The starting design is a 90-residue minibinder that rests two helices against a thioredoxin family protein from Poseidonibacter lekithochrous. All structures and binding effects described here are computed, not measured, and may be mistaken.

Target sequence: MFKTIFISLLLISNIFAFEHLNENNFDEKIKKGNTVVKFYATWCDICKETSNNLSKSKIDKDLNLSIYKVDIGEEVYLTKKYDAITIPLFIYFKDGKEIAREDAIKTTEQIEDSFNKYFQ

Starting design: SIRAEIRRQGPNLVKYLARIGEHAEEQGMTAEELLEDVIEQFRRFVRRFGLSEEKISRLREELEGLDRERLVEYLASEEFERYFLRLILQ

Predicted structure:
């Protein structure tokens, strides 16, 4: 009984990591379902604040949402393709199609509201 | 405010322009191709924030005539960052 609980706790640590996308895997990863991609940079202090708020957000599991990130400093091609020069930027995809974008500093509550707004 | 947002986003753009320059060698870009890429990214910024289109011409004049090595070095420099921030905030 308690060994099962320990195994579950060890697996939880991987849930909070958001996968980086690059030009080679971007289209495949956004192709199906509900996806959010956050464009950011390592030099961007307000991006760090928004990322922290995202990590604290309570995301409705019924949205079946995948969350990815793109470093604009590393992904020059993707940044040009999506015109992602105003950061932090959230782009919302449904089945590979961009349905919305928001380029503002977001609180935890604003993140939760946006995710429900675009995917419920 | 829009001016506060220009002040926040300007440094992000200048650092991104430096990264375009660093990738130019890997992509085999000429100085002219690098210049036009930088100007296109700035044009999008100018139009997004409603800045004067004359700022695009001013940036082109600042960067044209440099060979690729000097352009890449300048884009990554503190001198360029100071010039750029004055350009967008004046």
């Amino acid at each position: 009984m308690f060994k099962t609980i320990f195994i579950s706790l060890l697996l939880i640590s991987n849930i909070f990591a958001f996968e980086h996308l690059n030009e080679n895997n971007f289209d495949e990863k956004i192709k199906k379902g509900n996806t959010v991609v956050k464009f950011y940079a390592t030099w961007c202090d307000i991006c760090k604040e928004t990322s922290n708020n995202l990590s604290k957000s309570k995301i409705d599991k019924d949205l079946n949402l995948s969350i990815y990130k793109v470093d604009i400093g590393e992904e020059v091609y993707l940044t040009k393709k999506y015109d992602a020069i105003t950061i932090p930027l959230f782009i919302y995809f449904k089945d590979g199609k961009e349905i919305a974008r928001e380029d503002a500093i977001k609180t935890t509550e604003q993140i939760e509201d946006s995710f429900n707004k675009y995917f419920q | 405010s829009i001016r506060a947002e220009i002040r926040r986003q300007g440094p992000n753009l200048v650092k991104y322009l430096a990264r375009i320059g660093e990738h130019a060698e890997e992509q085999g870009m000429t100085a002219e191709e690098l210049l036009e890429d930088v100007i296109e990214q700035f044009r999008r910024f100018v139009r997004r924030f409603g800045l004067s289109e004359e700022k695009i011409s001013r940036l082109r004049e600042e960067l044209e005539g440099l060979d690729r090595e000097r352009l890449v070095e300048y884009l990554a420099s503190e001198e360029f960052e100071r010039y750029f921030l004055r350009l967008i905030l004046q």

The binder's first helix runs past the target's loop residues Trp43, Ile85 and Ile87 and reaches the helix carrying Val76 and Thr79. Its second helix pairs charges with target Lys80 and Asp83 and covers Thr86. Each step makes swaps in the baseline, the best binder so far.

What happens when Tyr16Phe and Arg19Ala trim two side chains on the first helix?

Result: The modelled interface improves, and both swaps enter the baseline. Binder residue 16 loses its hydrogen bond to the target's Val76 backbone but adds Ile72 and Lys80 to its contacts with Val76, Thr79 and Ile85. Ala19 still meets target Gly73, giving up arginine's hydrogen bond there, its Trp43 contact and its Glu74 salt bridge. A better fit in a largely nonpolar patch may outweigh those losses.

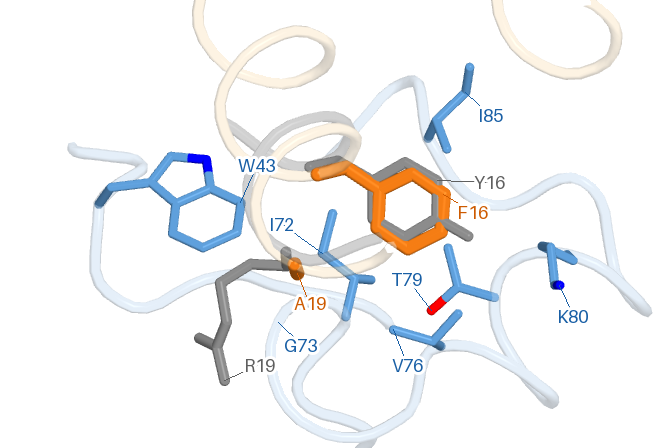
Tyr16Phe and Arg19Ala near target Trp43, Ile72, Gly73 and Val76, with old side chains gray, new ones orange and target residues blue. Throughout, dashed lines are the polar contacts of just the one model drawn; the text goes by what most predictions agree on, which may be fewer bonds.

How do Asp37Glu and Arg48His fare on the second helix?

Result: This variant ranks worse. Glu37 preserves the salt bridge to target Lys80, while His48 lies against target Ile85 and Thr86 without arginine's hydrogen bond to Thr86. That missing bond is a plausible cost, though the longer acid may contribute.

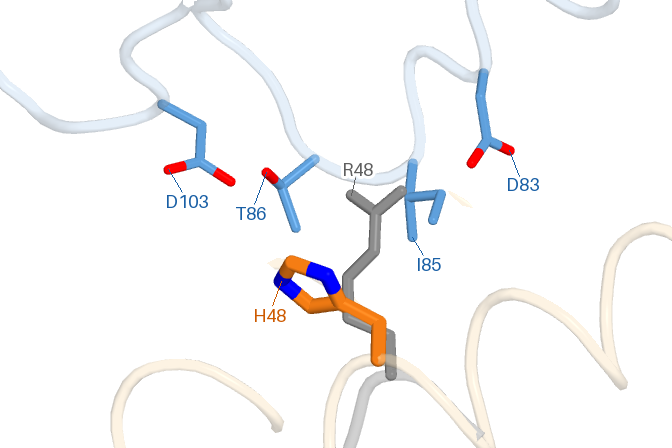
Arg48His beside target Asp83, Ile85 and Thr86.

What follows from Asn12Trp and Lys15Asp, both facing target Trp43?

Result: Computed binding goes down sharply. In the baseline, Asn12 hydrogen-bonds to target Trp43 and touches Ile87, while Lys15 leans on the same tryptophan. The variant cannot be placed reliably, so crowding by the large new ring is only a guess.

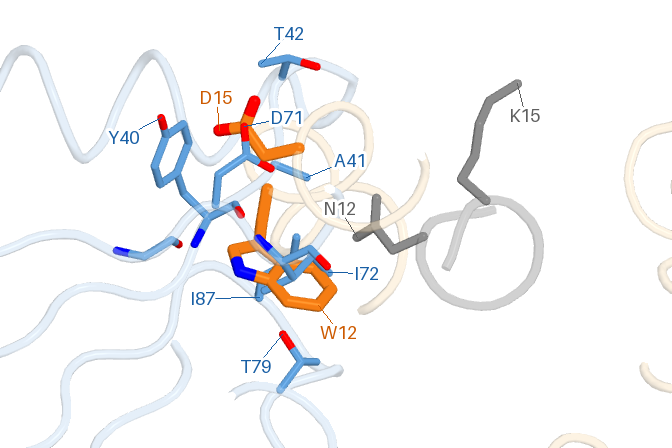
Asn12Trp and Lys15Asp superimposed on the baseline's pose, near target Tyr40, Thr42, Ile72 and Ile87.

Do the conservative swaps Ile20Val and Asp37Asn, one on each helix, make a difference?

Result: The design is predicted to bind far worse. Residue 20 only grazes target Val76 in either form. Asn37 replaces the salt bridge to target Lys80 with a neutral hydrogen bond, suggesting that the charge matters, although neither swap is tested alone.

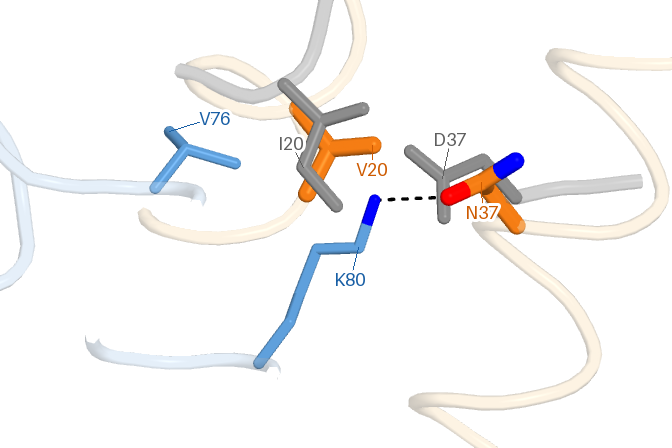
Ile20Val and Asp37Asn with target Val76 and Lys80.

Where does Gln9Ser on the first helix lead, paired with Gln41Glu on the second?

Result: The modelled interface deteriorates greatly. Gln9 hydrogen-bonds to the target's Ile87 backbone, whereas the shorter serine loses that bond and scarcely reaches Thr86. Glu41 stays against target Lys80 but brings a negative charge near Asp83. The lost bond and the repulsion could both hurt.

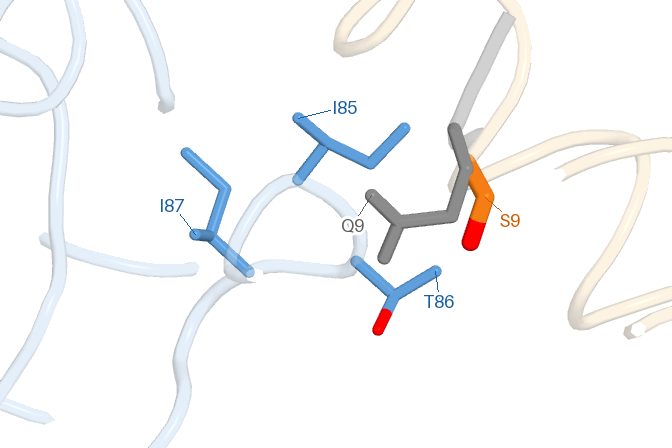
Gln9Ser beside target Ile85, Thr86 and Ile87.

What if Phe16Trp enlarges the ring while Arg48Gln removes a charge?

Result: The pair is inferior by the score. Trp16 meets the same target residues as phenylalanine, and Gln48 keeps the hydrogen bond to target Thr86 with less packing. Binder Asp37, Gln41 and Arg44 each lose an interaction with target Lys80, hinting that the second helix sits less snugly.

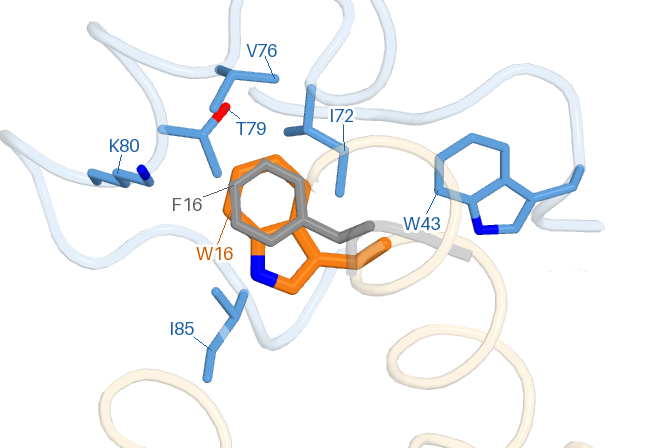
Phe16Trp among target Ile72, Val76, Thr79, Lys80 and Ile85.

How does a new glutamine on each helix, through Arg8Gln and Asp37Gln, affect the design?

Result: Computed binding goes down. Residue 8 retains its contact with target Ile46, but Gln37 offers target Lys80 a hydrogen bond in place of a salt bridge. As with Asn37, losing the charge pair is a likely cause.

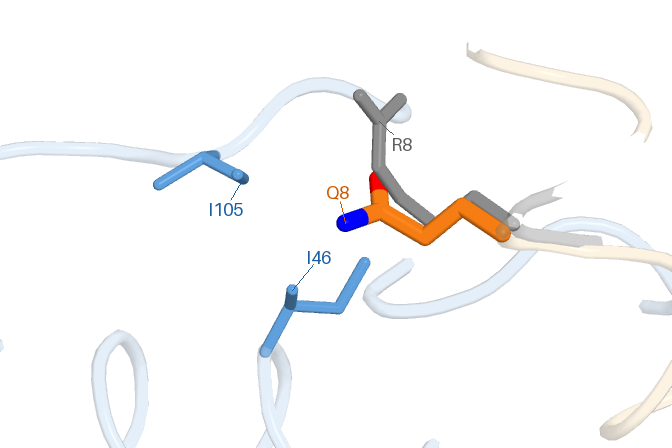
Arg8Gln near target Ile46 and Ile105.

What do Gln41His and Arg44Lys do on neighboring turns of the second helix?

Result: The rank is about the same, and the baseline stays. Residue 41 moves from target Lys80 to Ile85. Lys44 loses arginine's hydrogen bond to the target's Lys80 backbone, but keeps the Asp83 salt bridge and also reaches Ile85. The gains and losses appear to cancel.

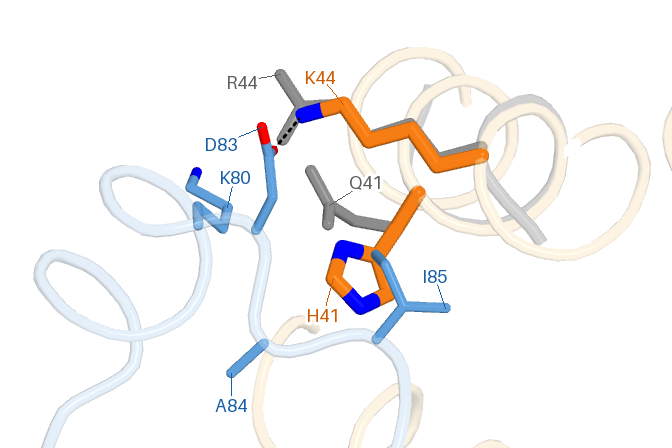
Gln41His and Arg44Lys with target Lys80, Asp83 and Ile85.

How does the first helix respond to the added aromatic bulk of Asn12Phe and Phe16Trp?

Result: The variant is predicted to bind worse. Phe12 spreads over target Trp43, Cys44, Ile46 and Ile87 but lacks asparagine's hydrogen bond to Trp43. Trp16 finds no new partners, and binder Ala19 and Gln41 lose their contacts. Extra bulk may disturb the fit nearby.

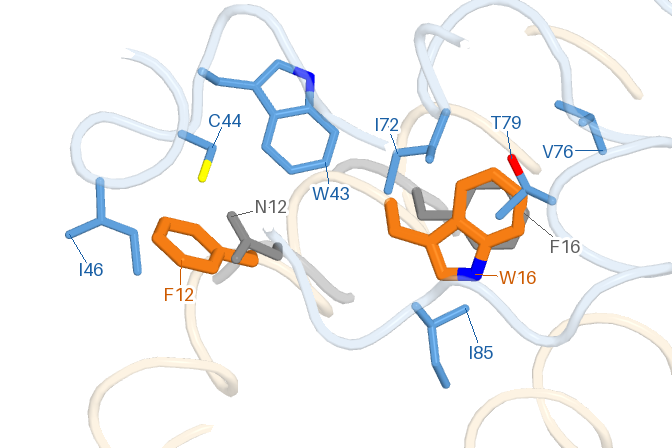
Asn12Phe and Phe16Trp near target Trp43, Cys44, Ile72 and Val76.

What comes of making the first helix more hydrophobic with Gln9Val and His23Phe?

Result: This design ranks far worse. Valine cannot reproduce the hydrogen bond from Gln9 to the target's Ile87 backbone, and Phe23 replaces a histidine lying against target Val76. No dependable binding arrangement emerges, so the parallel with Gln9Ser is only suggestive.

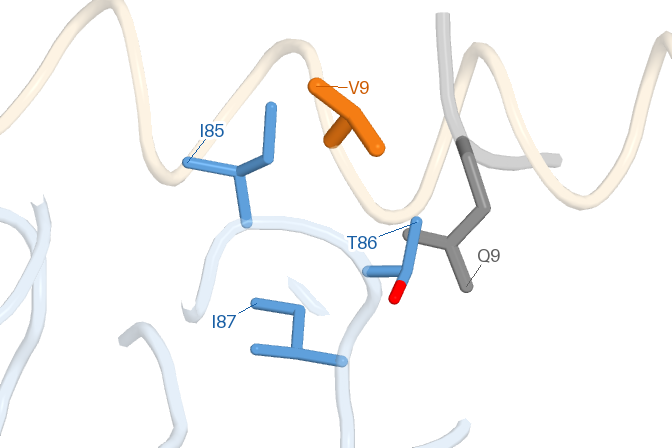
Gln9Val overlaid on the baseline's pose, beside target Ile85, Thr86 and Ile87.

What is the effect of Asp37Glu with Pro11Asn, at a first-helix position with no lasting target contact?

Result: The modelled interface deteriorates. Asn11 merely brushes target Trp43. Glu37 keeps its salt bridge, yet target Lys80 loses interactions with binder Gln41 and Arg44, and binder Phe49 leaves target Thr86. Both variants with Glu37 fall behind, so the acid's length may matter too.

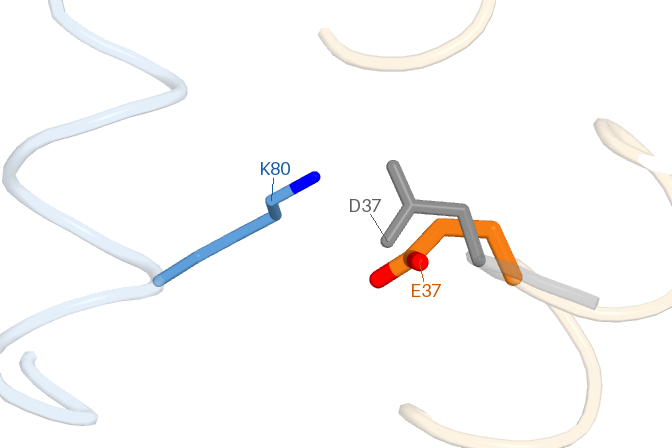
Asp37Glu next to target Lys80.

How do Lys15Arg and Phe16Leu compare with the similar residues they replace?

Result: Together they rank worse. Arg15 rests on target Trp43 as lysine does. Leu16, however, keeps only target Thr79, letting go of Ile72, Val76, Lys80 and Ile85. Leucine seems unable to span the patch that the flat ring covers.

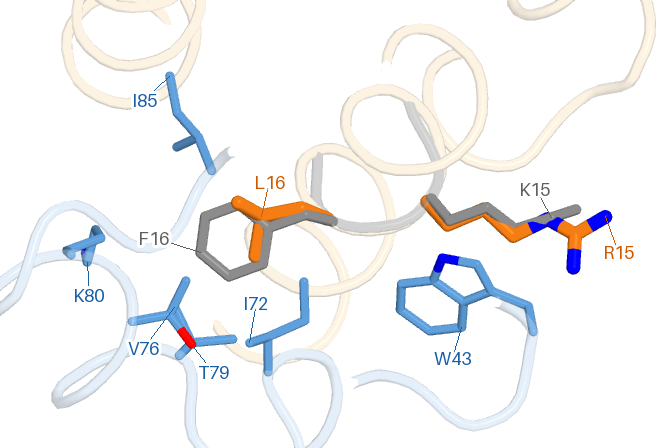
Lys15Arg and Phe16Leu with target Trp43, Ile72, Val76 and Thr79.

What happens with Pro11Lys and Ile20Tyr, at the margins of the first helix's contact surface?

Result: Computed binding drops steeply. Lys11 finds no steady partner, while Tyr20 presses against target Val76 and Lys80 and hydrogen-bonds to the latter. Binder Phe16, Asp37 and Gln41 all lose packing against that lysine, so the tyrosine may displace more useful interactions.

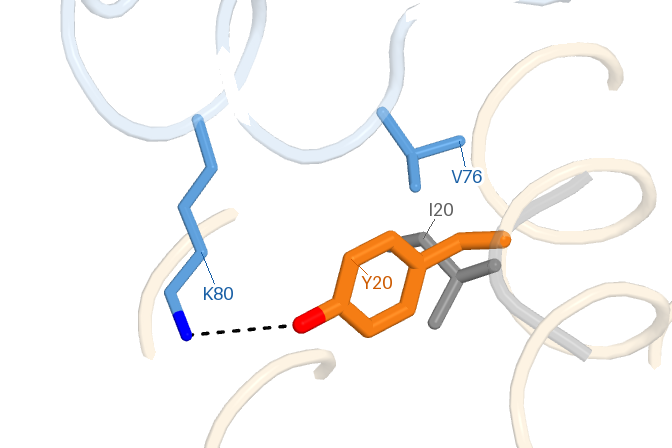
Ile20Tyr beside target Val76 and Lys80.

What if Phe16Tyr restores the original hydroxyl while Phe49Thr shrinks a second-helix side chain?

Result: By the score, the variant is far inferior. Tyr16 regains its hydrogen bond to the target's Val76 backbone but loses Ile72 and Lys80. Thr49 does not maintain phenylalanine's contact with target Thr86. Reduced packing on both helices probably contributes.

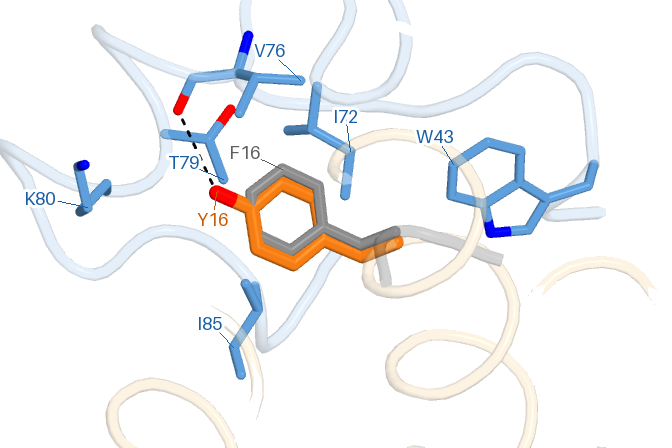
Phe16Tyr among target Ile72, Val76, Thr79 and Ile85.

How does the binder fare when Asn12Met and Arg44Trp exchange polar groups for hydrophobic ones?

Result: It is predicted to bind much worse. Met12 contacts target Trp43, Cys44 and Ile87, and hydrogen-bonds to Trp43 through its backbone. Trp44 covers target Asp83, Ile85 and Thr86 but forfeits the Asp83 salt bridge and the Lys80 backbone bond. Since the Lys44 variant keeps that bridge and holds its rank, the lost charge is a reasonable suspect.

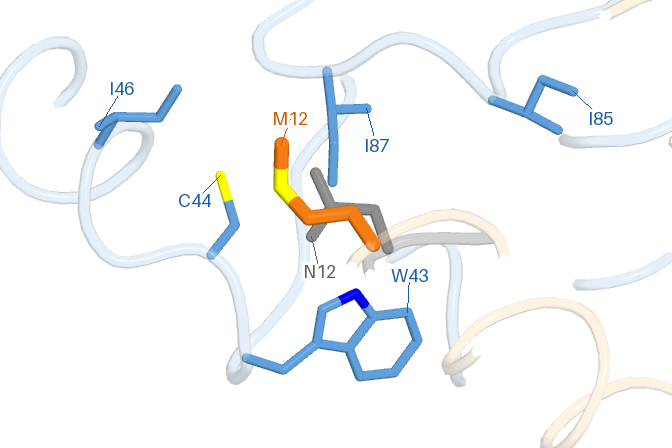
Asn12Met near target Trp43, Cys44 and Ile87.

What do Phe16Ile and Arg44Pro bring to the two helices?

Result: The modelled interface deteriorates severely. Of the ring's target partners, Ile16 retains only Ile72. Pro44 touches target Asp83 without a salt bridge, and proline tends to disrupt helices. Either swap could account for the decline.

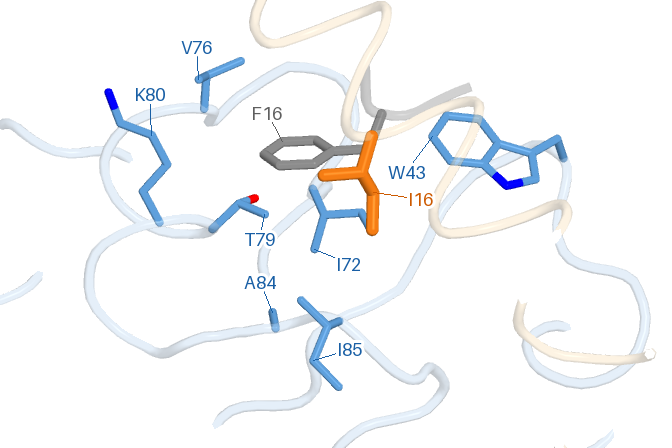
Phe16Ile with target Ile72, Val76, Thr79 and Ile85.

Where do Leu13Phe and His23Asp, both on the first helix, take the design?

Result: Computed binding goes up, and both swaps join the baseline. Phe13 settles against target Ile85, which leucine only skims, while Asp23 keeps histidine's contact with target Val76. Binder Asn12 now lies against target Trp43 and bonds to it through the backbone instead of the side chain. Fuller coverage of target Ile85 may outweigh some lost packing at Lys80 and Thr86, but the credit cannot be divided between the swaps.

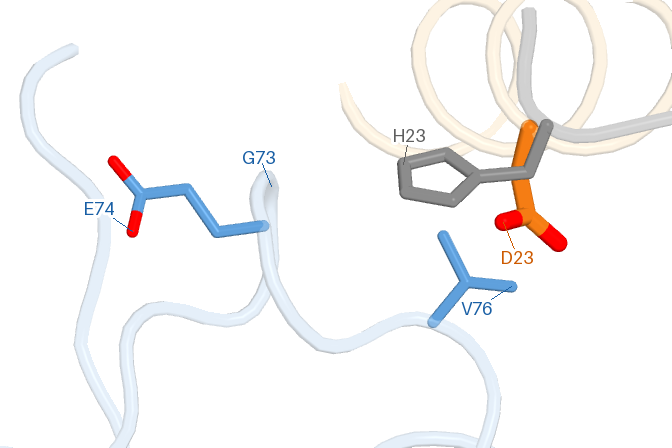
His23Asp near target Gly73, Glu74 and Val76.

The best design overall carries Leu13Phe, Tyr16Phe, Arg19Ala and His23Asp. It ranks better than the start, and its interface is predicted with confidence.

Final design: SIRAEIRRQGPNFVKFLAAIGEDAEEQGMTAEELLEDVIEQFRRFVRRFGLSEEKISRLREELEGLDRERLVEYLASEEFERYFLRLILQ

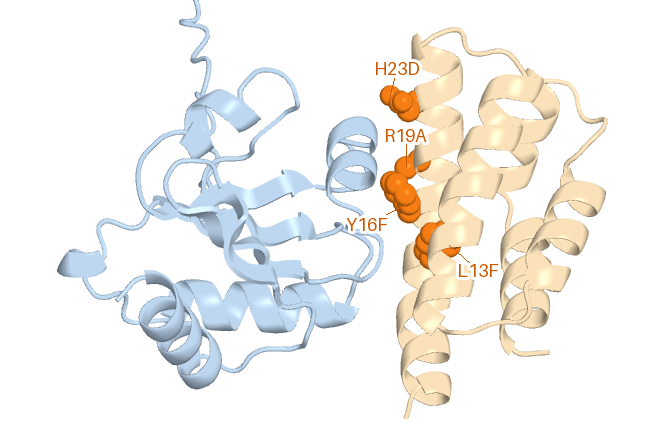
The whole final complex, with the target pale blue, the binder pale orange and the side chains that differ from the start as orange spheres.

Because the swaps come in pairs, each position's preference is an inference. On the binder's first helix, the predictions favor phenylalanine at 16 to span target Ile72, Val76, Thr79 and Ile85, and another at 13 against that same Ile85. They also favor Gln9 to reach the target's Ile87 backbone and a compact, polar Asn12 beside target Trp43. Alanine at 19 and aspartate at 23 fit this arrangement.

On the second helix, the predictions favor complementary charges: a short acid at 37 for target Lys80, and arginine or lysine at 44 for target Asp83. Binder Arg48 and Phe49 are best kept against target Thr86. The changes to avoid are aliphatic or larger aromatic residues at 16, bulk at 12 or 20, shorter side chains at 9, neutral residues at 37 or 44, and an acid at 41 near target Asp83.